# Mutating a nanobody against a Clostridium butyricum PRD protein

A tyrosine on one of the target's helices sat at the heart of this site, with other aromatic residues nearby and charged side chains around them. The target was a PRD domain-containing protein from Clostridium butyricum, and the binder was a nanobody (VHH). All structures and binding effects described here were predicted by computer, and none was measured at the bench.

Target sequence: MNTRKKLNNSIYITLTDHINTLLERAATNAYVKNTMLWDIKRIYRDEFKIARDVVCRINERLGSNFDDNEAASITMHIVNAELETNMKTAVDITKTMTDILNIVKYHFKIIYDEECLSYYRFVTHLLFFTQRVFNSKTYTNDKETDLFDMVKEKYSEMYKCTLKIKEFLYDEYNYDLEDEECLYLTIHIAKVVRESKSL

Starting nanobody: QVQLQESGGGLVQAGGSLRLSCAVSGIDISDYIMYWYRQAPGKQRELVAIITIDDVTFYADSAKGRFTISRDNTKNTVYLQMDNLKPEDTAVYYCNAKFWPFDYWGQGTQVTVSS

Here is the predicted structure of the unmutated complex.
């Protein structure tokens, strides 16, 4: 699958500012750790690959020894530009996505297949969901209750997991998932769980 | 620009069959949950069929056993095979592609079932 987003001109501004910081940190041997490295790597795989290439080029030019921690930081600048938001919100979105991934993981006792298309689609879906949480927008559309009952029944265990996610988002962010949002999330959970391995 | 174009509607006698097509451009339907809706004059739009990203299908009670939703990702096209048509199936049929919160609709195709 090709990268689903093209980088726009705002990435140059974000990277230029970040690169200036890297120059200062390399000169003073101030290498930092990114506490979200694992989460960033697994959530933003395409962006992380780009960031690793950027780090490699920086190290060649500066004679520096930046590692995946710096690639994770560059990844968040790329993500921030893609989401057209601030860094705090981008980090909060990433943390919320991690929490949701963990709710699913522990509910079904699975290990995600992070190379699988269903995982990529699930993470992409979560990104749009969590953007709405932090943009304080609600989706109000109620189209068909009988069909939703059939979907809930077919995917009953996945829907129970969705209800845990609904509770989490309400408790943490006062965001009330609509029924339609729950059903789309349930369908994506069903696919990713079926393609994952048991713990 | 995303575009969904329905075709295959028309006039058919009760008990007959029609195959609706929804040709999609601007998106890859393999990433989308695909829907067929219908709307008869003076009535609310109602959901007819769903095909999920993993090809699981769901049907409204009025369509079960008679209608079949399918898709061909290589042609980027979704289908609704309608068999044993009844006059109450008369409606404009709409294709819908959803990868929430993205929600794209076609213009619709008229299906008329005469007795």
């Amino acid at each position: 699958m090709n990268t689903r987003k093209k980088l726009n001109n705002s990435i140059y501004i974000t990277l230029t500012d970040h690169i200036n910081t890297l120059l200062e940190r390399a000169a003073t041997n101030a290498y930092v750790k990114n506490t979200m490295l694992w989460d960033i790597k697994r959530i933003y795989r395409d962006e992380f690959k780009i960031a690793r290439d950027v780090v490699c080029r920086i190290n060649e030019r500066l004679g520096s020894n930046f590692d995946d921690n710096e690639a994770a930081s560059i990844t968040m600048h790329i993500v921030n530009a893609e989401l057209e938001t601030n860094m705090k919100t981008a980090v909060d979105i990433t943390k919320t996505m991690t929490d949701i991934l963990n709710i699913v993981k522990y509910h079904f006792k699975i290990i995600y297949d992070e190379e699988c298309l269903s995982y990529y689609r699930f993470v992409t879906h979560l990104l749009f969901f969590t953007q709405r949480v932090f943009n304080s927008k609600t989706y109000t559309n109620d189209k068909e209750t009988d069909l939703f009952d059939m979907v809930k029944e077919k995917y009953s265990e996945m829907y129970k997991c969705t209800l845990k996610i609904k509770e989490f988002l309400y408790d943490e962010y006062n965001y009330d998932l609509e029924d339609e949002e729950c059903l789309y999330l349930t369908i994506h959970i069903a696919k990713v769980v079926r393609e994952s391995k048991s713990l | 620009q995303v575009q969904l174009q329905e075709s295959g509607g028309g006039l058919v006698q009760a008990g007959g069959s029609l195959r609706l097509s929804c040709a999609v451009s601007g998106i890859d339907i393999s990433d989308y949950i695909m829907y067929w809706y219908r709307q008869a004059p003076g009535k609310q739009r109602e959901l007819v069929a769903i095909i999920t990203i993993d090809d699981v299908t769901f049907y409204a009670d009025s369509a079960k056993g008679r209608f079949t939703i399918s898709r061909d990702n290589t042609k980027n096209t979704v289908y609704l095979q309608m068999d044993n048509l009844k006059p109450e199936d008369t409606a404009v049929y709409y294709c819908n592609a959803k990868f929430w919160p993205f929600d794209y609709w076609g213009q619709g195709t008229q299906v008329t079932v005469s007795s």

Numbering runs sequentially along each chain, without an antibody scheme. That tyrosine was the target's Tyr184, initially met by the nanobody's Ile33, Tyr35, Lys98 and Trp100. Each trial mutated the current lead, the best nanobody so far, and was compared with it.

## Trial 1: Phe58→Met

Phe58, in CDR2, lay against the target's Leu147, Val151, Lys154 and Tyr155. The thing to know about Phe58→Met is that it left the predicted interaction about the same, so it was not kept. The mutant could not be placed reliably, leaving methionine's contacts unknown.

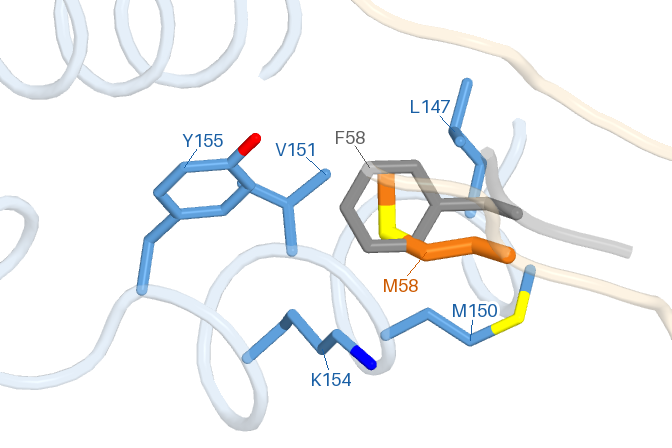
Phe58→Met near target Leu147, Val151, Lys154 and Tyr155, with the old side chain gray, the new one orange and target residues blue. In every panel, a dashed line is a polar contact in that particular model; some don't hold up in repeat predictions, and the text doesn't count them.

## Trial 2: Ser30→Glu and Thr52→Tyr

Ser30 in CDR1 hydrogen-bonded to the target's Arg121, and Thr52 in CDR2 rested on its Ile187. Predicted binding went down, and the pair was dropped. No dependable binding geometry emerged. Both replacements were larger, so crowding was possible, but neither could be singled out.

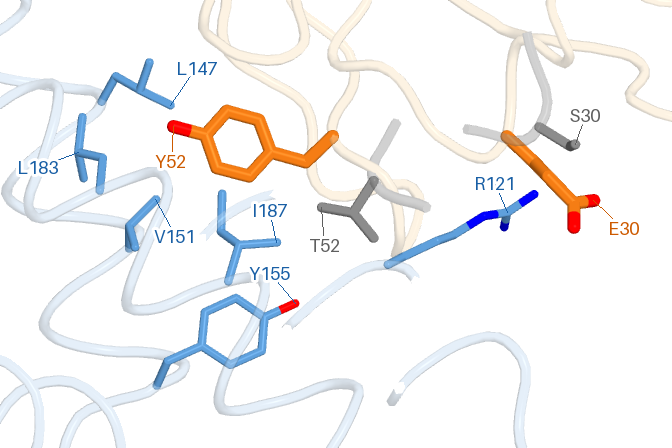
Ser30→Glu and Thr52→Tyr with target Arg121, Leu147, Tyr155 and Ile187.

## Trial 3: Ile50→Leu

Ile50 in CDR2 touched the target's Leu147. The Ile50→Leu change hardly altered predicted affinity and was set aside. Leucine made no lasting contact, while the nanobody's Trp100 gained a backbone hydrogen bond to target His125. The Ile50 contact was perhaps minor, or its loss was offset.

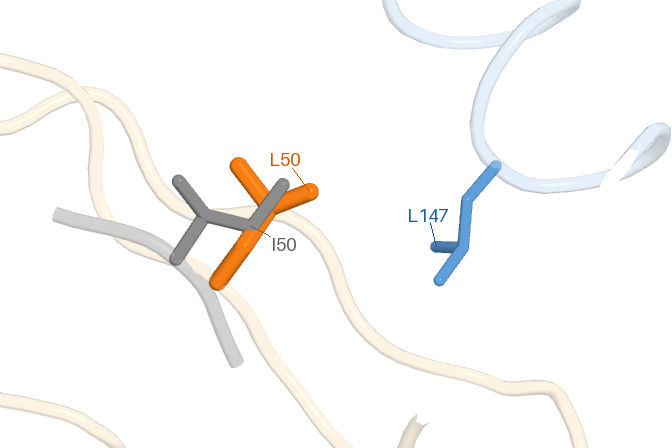
Ile50→Leu beside target Leu147.

## Trial 4: Phe58→Leu and Asp103→Ala

Phe58 covered the target's Leu147, Val151, Lys154 and Tyr155, whereas Asp103 in CDR3 only grazed its Tyr139. The computed verdict was neutral, and the current lead stood. Leu58 retained just Lys154, Ala103 held nothing, and the nanobody's Phe99 left target His125. Position 58 apparently did not need its ring.

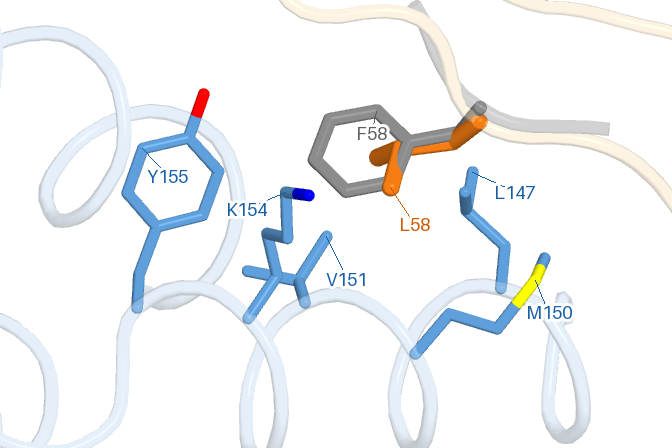
Phe58→Leu with target Leu147, Val151, Lys154 and Tyr155.

## Trial 5: Lys98→Arg

Lys98 in CDR3 formed a salt bridge with the target's Glu180 and leaned on its Tyr184. As far as predicted binding went, Lys98→Arg was neutral, and lysine stayed. Arginine preserved those contacts and also paired with target Glu144. Salt bridges compete with water, which may be why the addition bought so little.

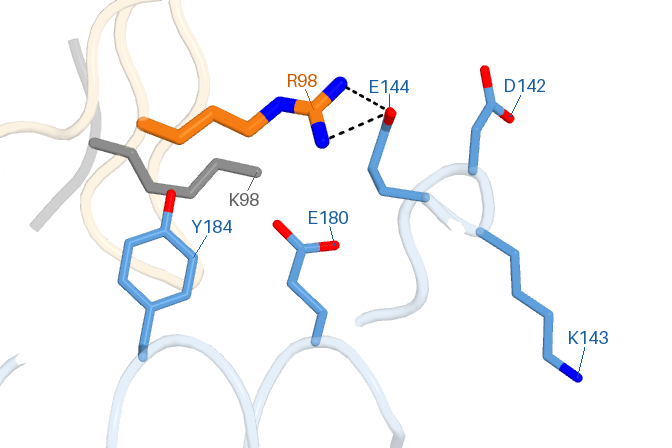
Lys98→Arg with target Glu144, Glu180 and Tyr184.

## Trial 6: Asp31→Glu and Pro101→Lys

Asp31 in CDR1 was salt-bridged to the target's Arg121, and Pro101 in CDR3 sat on its Phe128. Taken together, the mutations appeared binding-neutral in the model and were not retained. Glu31 touched Arg121 without the salt bridge, and Lys101 found no stable partner. The nanobody's Trp100 traded target Tyr139 for a hydrogen bond to His125, possibly compensating.

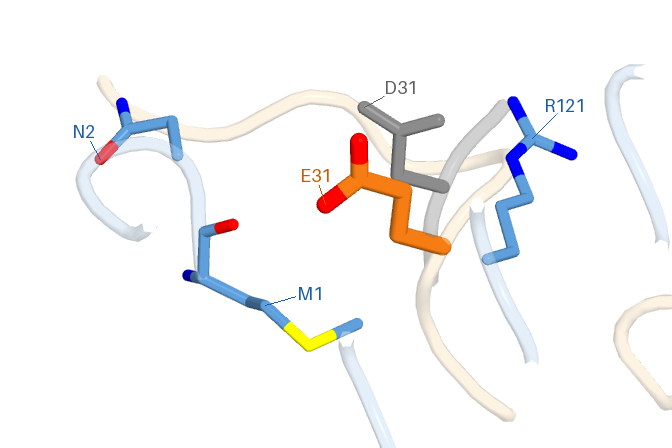
Asp31→Glu near target Arg121.

## Trial 7: Phe58→Leu and Trp100→Tyr

Phe58 lay on the target's Leu147, Val151, Lys154 and Tyr155, and Trp100 in CDR3 nestled among its Phe129, Arg132, Tyr139 and Tyr184. This pair left the predicted interaction essentially alone and was passed over. Leu58 touched Met150 and Lys154. Tyr100 kept tryptophan's partners, added His125, and hydrogen-bonded to Arg132 and Glu181. Either aromatic, each with a polar group, seemed to suit these mixed surroundings.

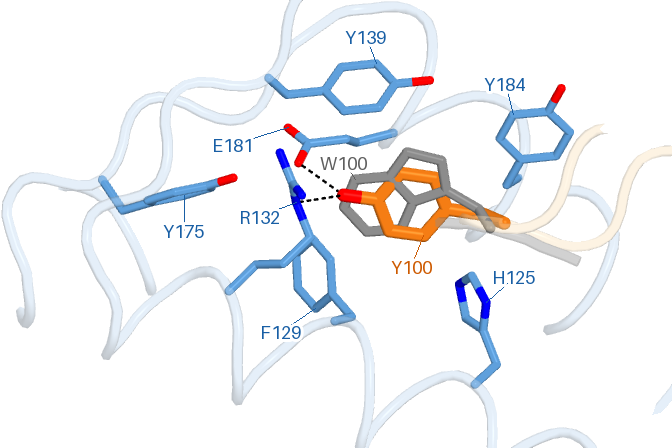
Trp100→Tyr with target His125, Phe129, Arg132, Tyr139, Glu181 and Tyr184.

## Trial 8: Phe99→Met and Asp103→Asn

Phe99 in CDR3 pressed against the target's Thr124, His125, Phe128 and His188, while Asp103 brushed its Tyr139. Predicted binding went up, and this design became the current lead.

Met99 settled on Tyr184 and His188, and Asn103 had no consistent contact. The nanobody shifted: its Asp28 formed a salt bridge with target Arg121, its Thr52 hydrogen-bonded to Tyr155 and its Leu47 reached Asp146, while its Trp100 left Phe129. Flexible methionine may have allowed a better seating, but the two mutations were never tested apart.

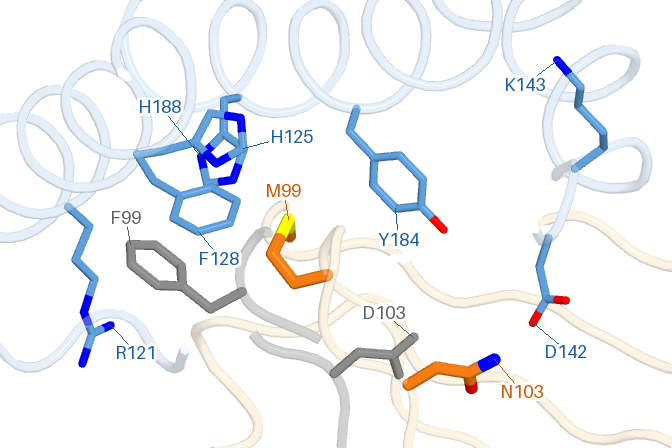
Phe99→Met and Asp103→Asn with target His125, Phe128, Tyr184 and His188.

## Trial 9: Asp54→Ile

Asp54 in CDR2 hydrogen-bonded to the target's Tyr155, touched its Lys191 and formed a salt bridge with its Arg194. The Asp54→Ile change sharply decreased predicted affinity and was rejected. The mutant had no trustworthy placement. Plausibly, removing the carboxylate left this basic patch without a countercharge.

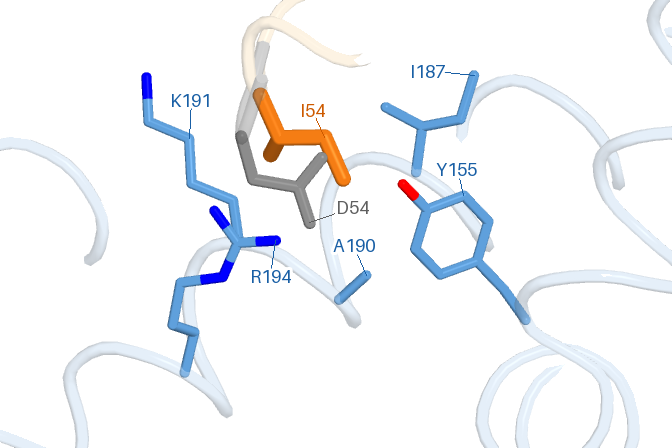
Asp54→Ile with target Tyr155, Lys191 and Arg194.

## Trial 10: Asp54→Ile and Trp100→Asn

Asp54 engaged the target's Tyr155, Lys191 and Arg194, and Trp100 now contacted its Phe128, Arg132, Tyr139, Glu180, Glu181 and Tyr184. The computed verdict was unfavorable, so the current lead remained. The complex was again too uncertain to read. Asparagine could hardly fill tryptophan's space, but Asp54→Ile alone was enough to explain a decline.

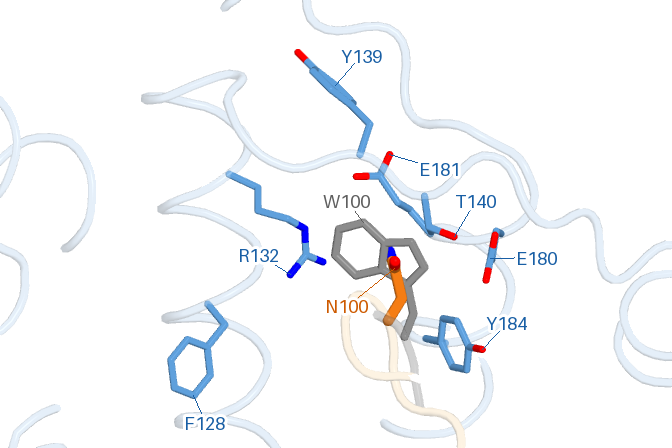
Trp100→Asn with target Phe128, Arg132, Tyr139, Glu181 and Tyr184.

## Trial 11: Pro101→Asn

Pro101 rested on the target's Phe128 and Tyr139. For predicted binding, Pro101→Asn was strongly beneficial, and it joined the current lead.

Asn101 lay against target Arg132. The nanobody's Asp31 gained a hydrogen bond to His125 and its Tyr35 reached Leu147, though some packing on Arg121, Asp146 and Tyr155 was lost. Removing proline may have relaxed the loop. Lysine had brought no gain here in an earlier, paired trial, so a small neutral amide probably also suited the neighboring arginine better than another positive charge.

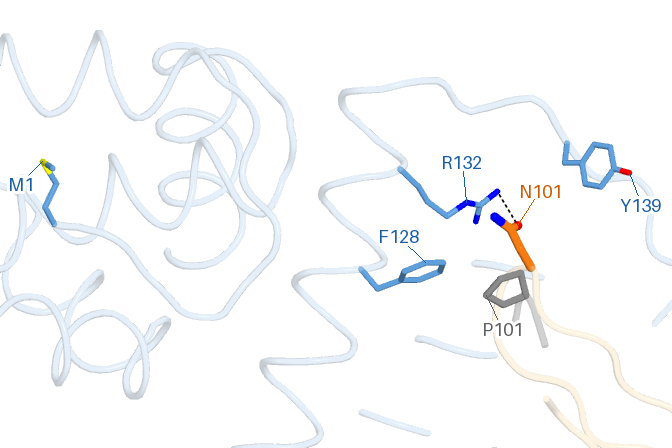
Pro101→Asn with target Phe128, Arg132 and Tyr139.

## Trial 12: Ile53→Trp and Val56→Met

In CDR2, Ile53 fitted against the target's Ile187, His188 and Lys191, and Val56 against its Lys154 and Tyr155. Together, the mutations appeared to disfavor binding in the model and were discarded.

Trp53 left Lys191 and spread onto Arg121 and Tyr184, while Met56 kept only Tyr155. The nanobody moved, gaining some contacts, including a salt bridge from its Asp54 to target Arg121. However, its Asp28 and Asp31 lost their bridges to that arginine, and Asp31 lost its hydrogen bond to His125. The added bulk probably dislodged CDR1.

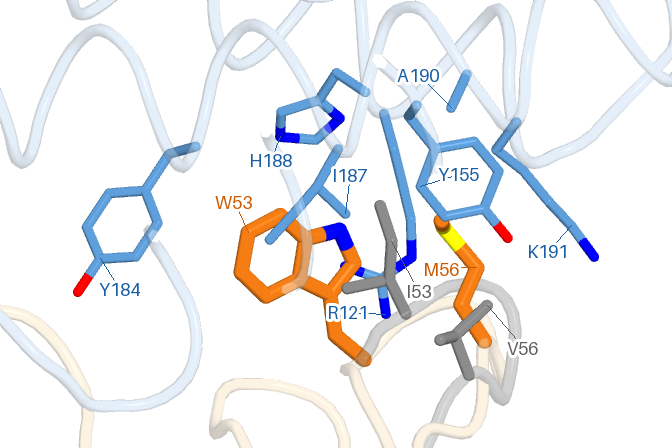
Ile53→Trp and Val56→Met with target Arg121, Tyr155, Tyr184, Ile187 and His188.

## Trial 13: Ser30→Asp and Asp54→Ile

Ser30 by now only skimmed the target's Arg121. Asp54 touched its Lys191, hydrogen-bonded to its Tyr155 and made a backbone hydrogen bond with its Arg194. The pair strengthened the predicted interaction and was carried forward as the current lead.

Asp30 formed a salt bridge with Lys191, and Ile54 packed among Tyr155, Ile187, Ala190, Lys191 and Arg194. The nanobody's Ile53 gained a backbone hydrogen bond to Lys191, while its Thr52 moved to Leu147.

Asp54→Ile had fared badly before, so context mattered. Asp30 may have supplied the missing countercharge, freeing position 54 for hydrophobic packing. Yet Asn101 was also present now, and Asp54 had already lost its salt bridge, so the credit could not be divided.

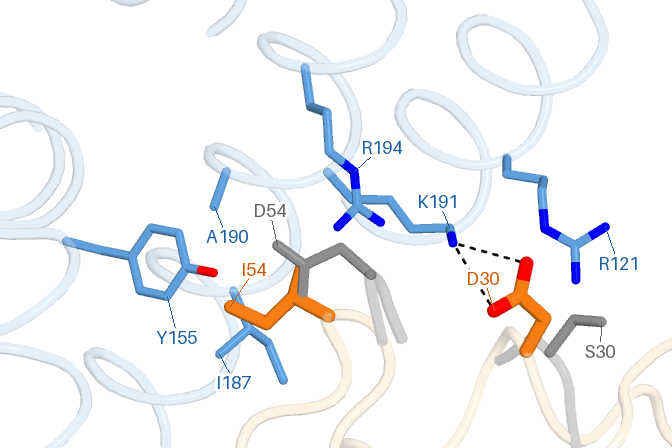
Ser30→Asp and Asp54→Ile with target Tyr155, Ile187, Ala190, Lys191 and Arg194.

## Trial 14: Ile33→Asn and Phe102→Asp

Ile33 in CDR1 sat on the target's Leu183, Tyr184 and Ile187, and Phe102 in CDR3 on its Phe128. Predicted binding fell, and neither mutation was kept. Asn33 barely reached the surface, Asp102 made a backbone hydrogen bond to target Asn141, and the nanobody's Trp100 lost Phe128. New hydrogen bonds apparently could not repay the lost hydrophobic packing, though either mutation might have been responsible.

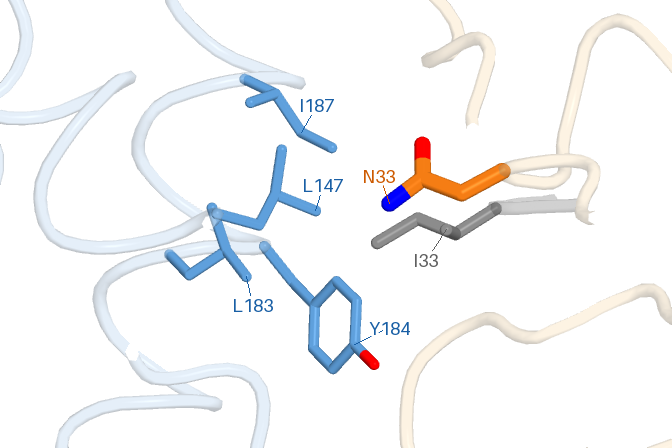
Ile33→Asn with target Leu183, Tyr184 and Ile187.

## Trial 15: Phe58→Met

Phe58 now lay on the target's Asp146 and Met150. The Phe58→Met change scarcely altered predicted affinity, and phenylalanine stayed. Methionine kept both partners and added Leu147, while the nanobody's Ile33 lost target Leu183. As before, the position seemed tolerant of different sizeable hydrophobic residues.

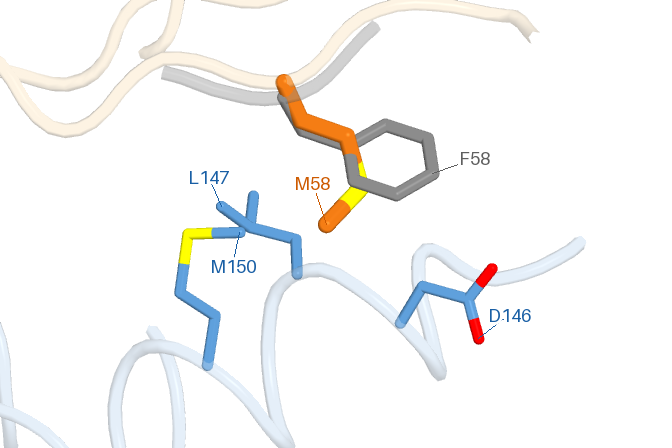
Phe58→Met with target Asp146, Leu147 and Met150.

## The resulting design

The best design came from trial 13 and carried Ser30→Asp, Asp54→Ile, Phe99→Met, Pro101→Asn and Asp103→Asn. Its predicted binding was far better than the starting nanobody's, and its interface was modelled with confidence.

Final nanobody: QVQLQESGGGLVQAGGSLRLSCAVSGIDIDDYIMYWYRQAPGKQRELVAIITIIDVTFYADSAKGRFTISRDNTKNTVYLQMDNLKPEDTAVYYCNAKMWNFNYWGQGTQVTVSS

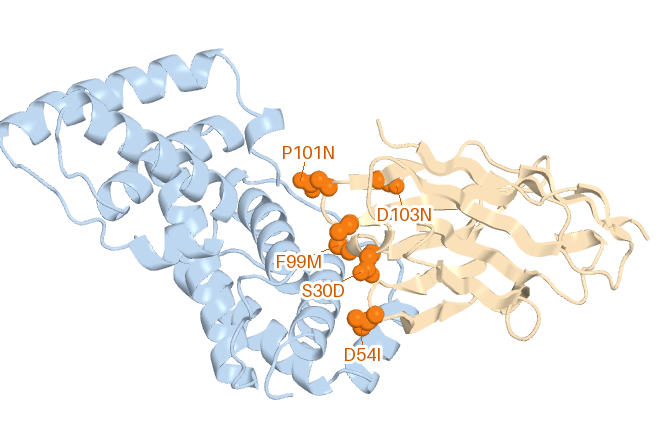
The whole final complex, with the target pale blue, the nanobody pale orange and side chains that differ from the start as orange spheres.

## What this target wants

The predictions favored a hydrophobic center, with the nanobody's Ile33, Ile53 and Met99 covering the target's Tyr184, Ile187 and His188, and its Phe102 on Phe128. Nanobody position 100 suited an aromatic, tryptophan or tyrosine. At 101, asparagine gave the clearest single gain and ultimately hydrogen-bonded to target Arg132.

The target's basic residues were best met by CDR1 aspartates: Asp28 and Asp31 for Arg121, and Asp30 for Lys191. Isoleucine at nanobody position 54 was favored only with Asp30 and Asn101 present. Position 58 accepted phenylalanine, leucine or methionine, and 98 either lysine or arginine.

The predictions argued against removing Asp54 without a replacement acid nearby. They also disfavored, in paired trials, enlarging positions 30 and 52 to glutamate and tyrosine, adding bulk at 53 and 56, and making 33 and 102 polar.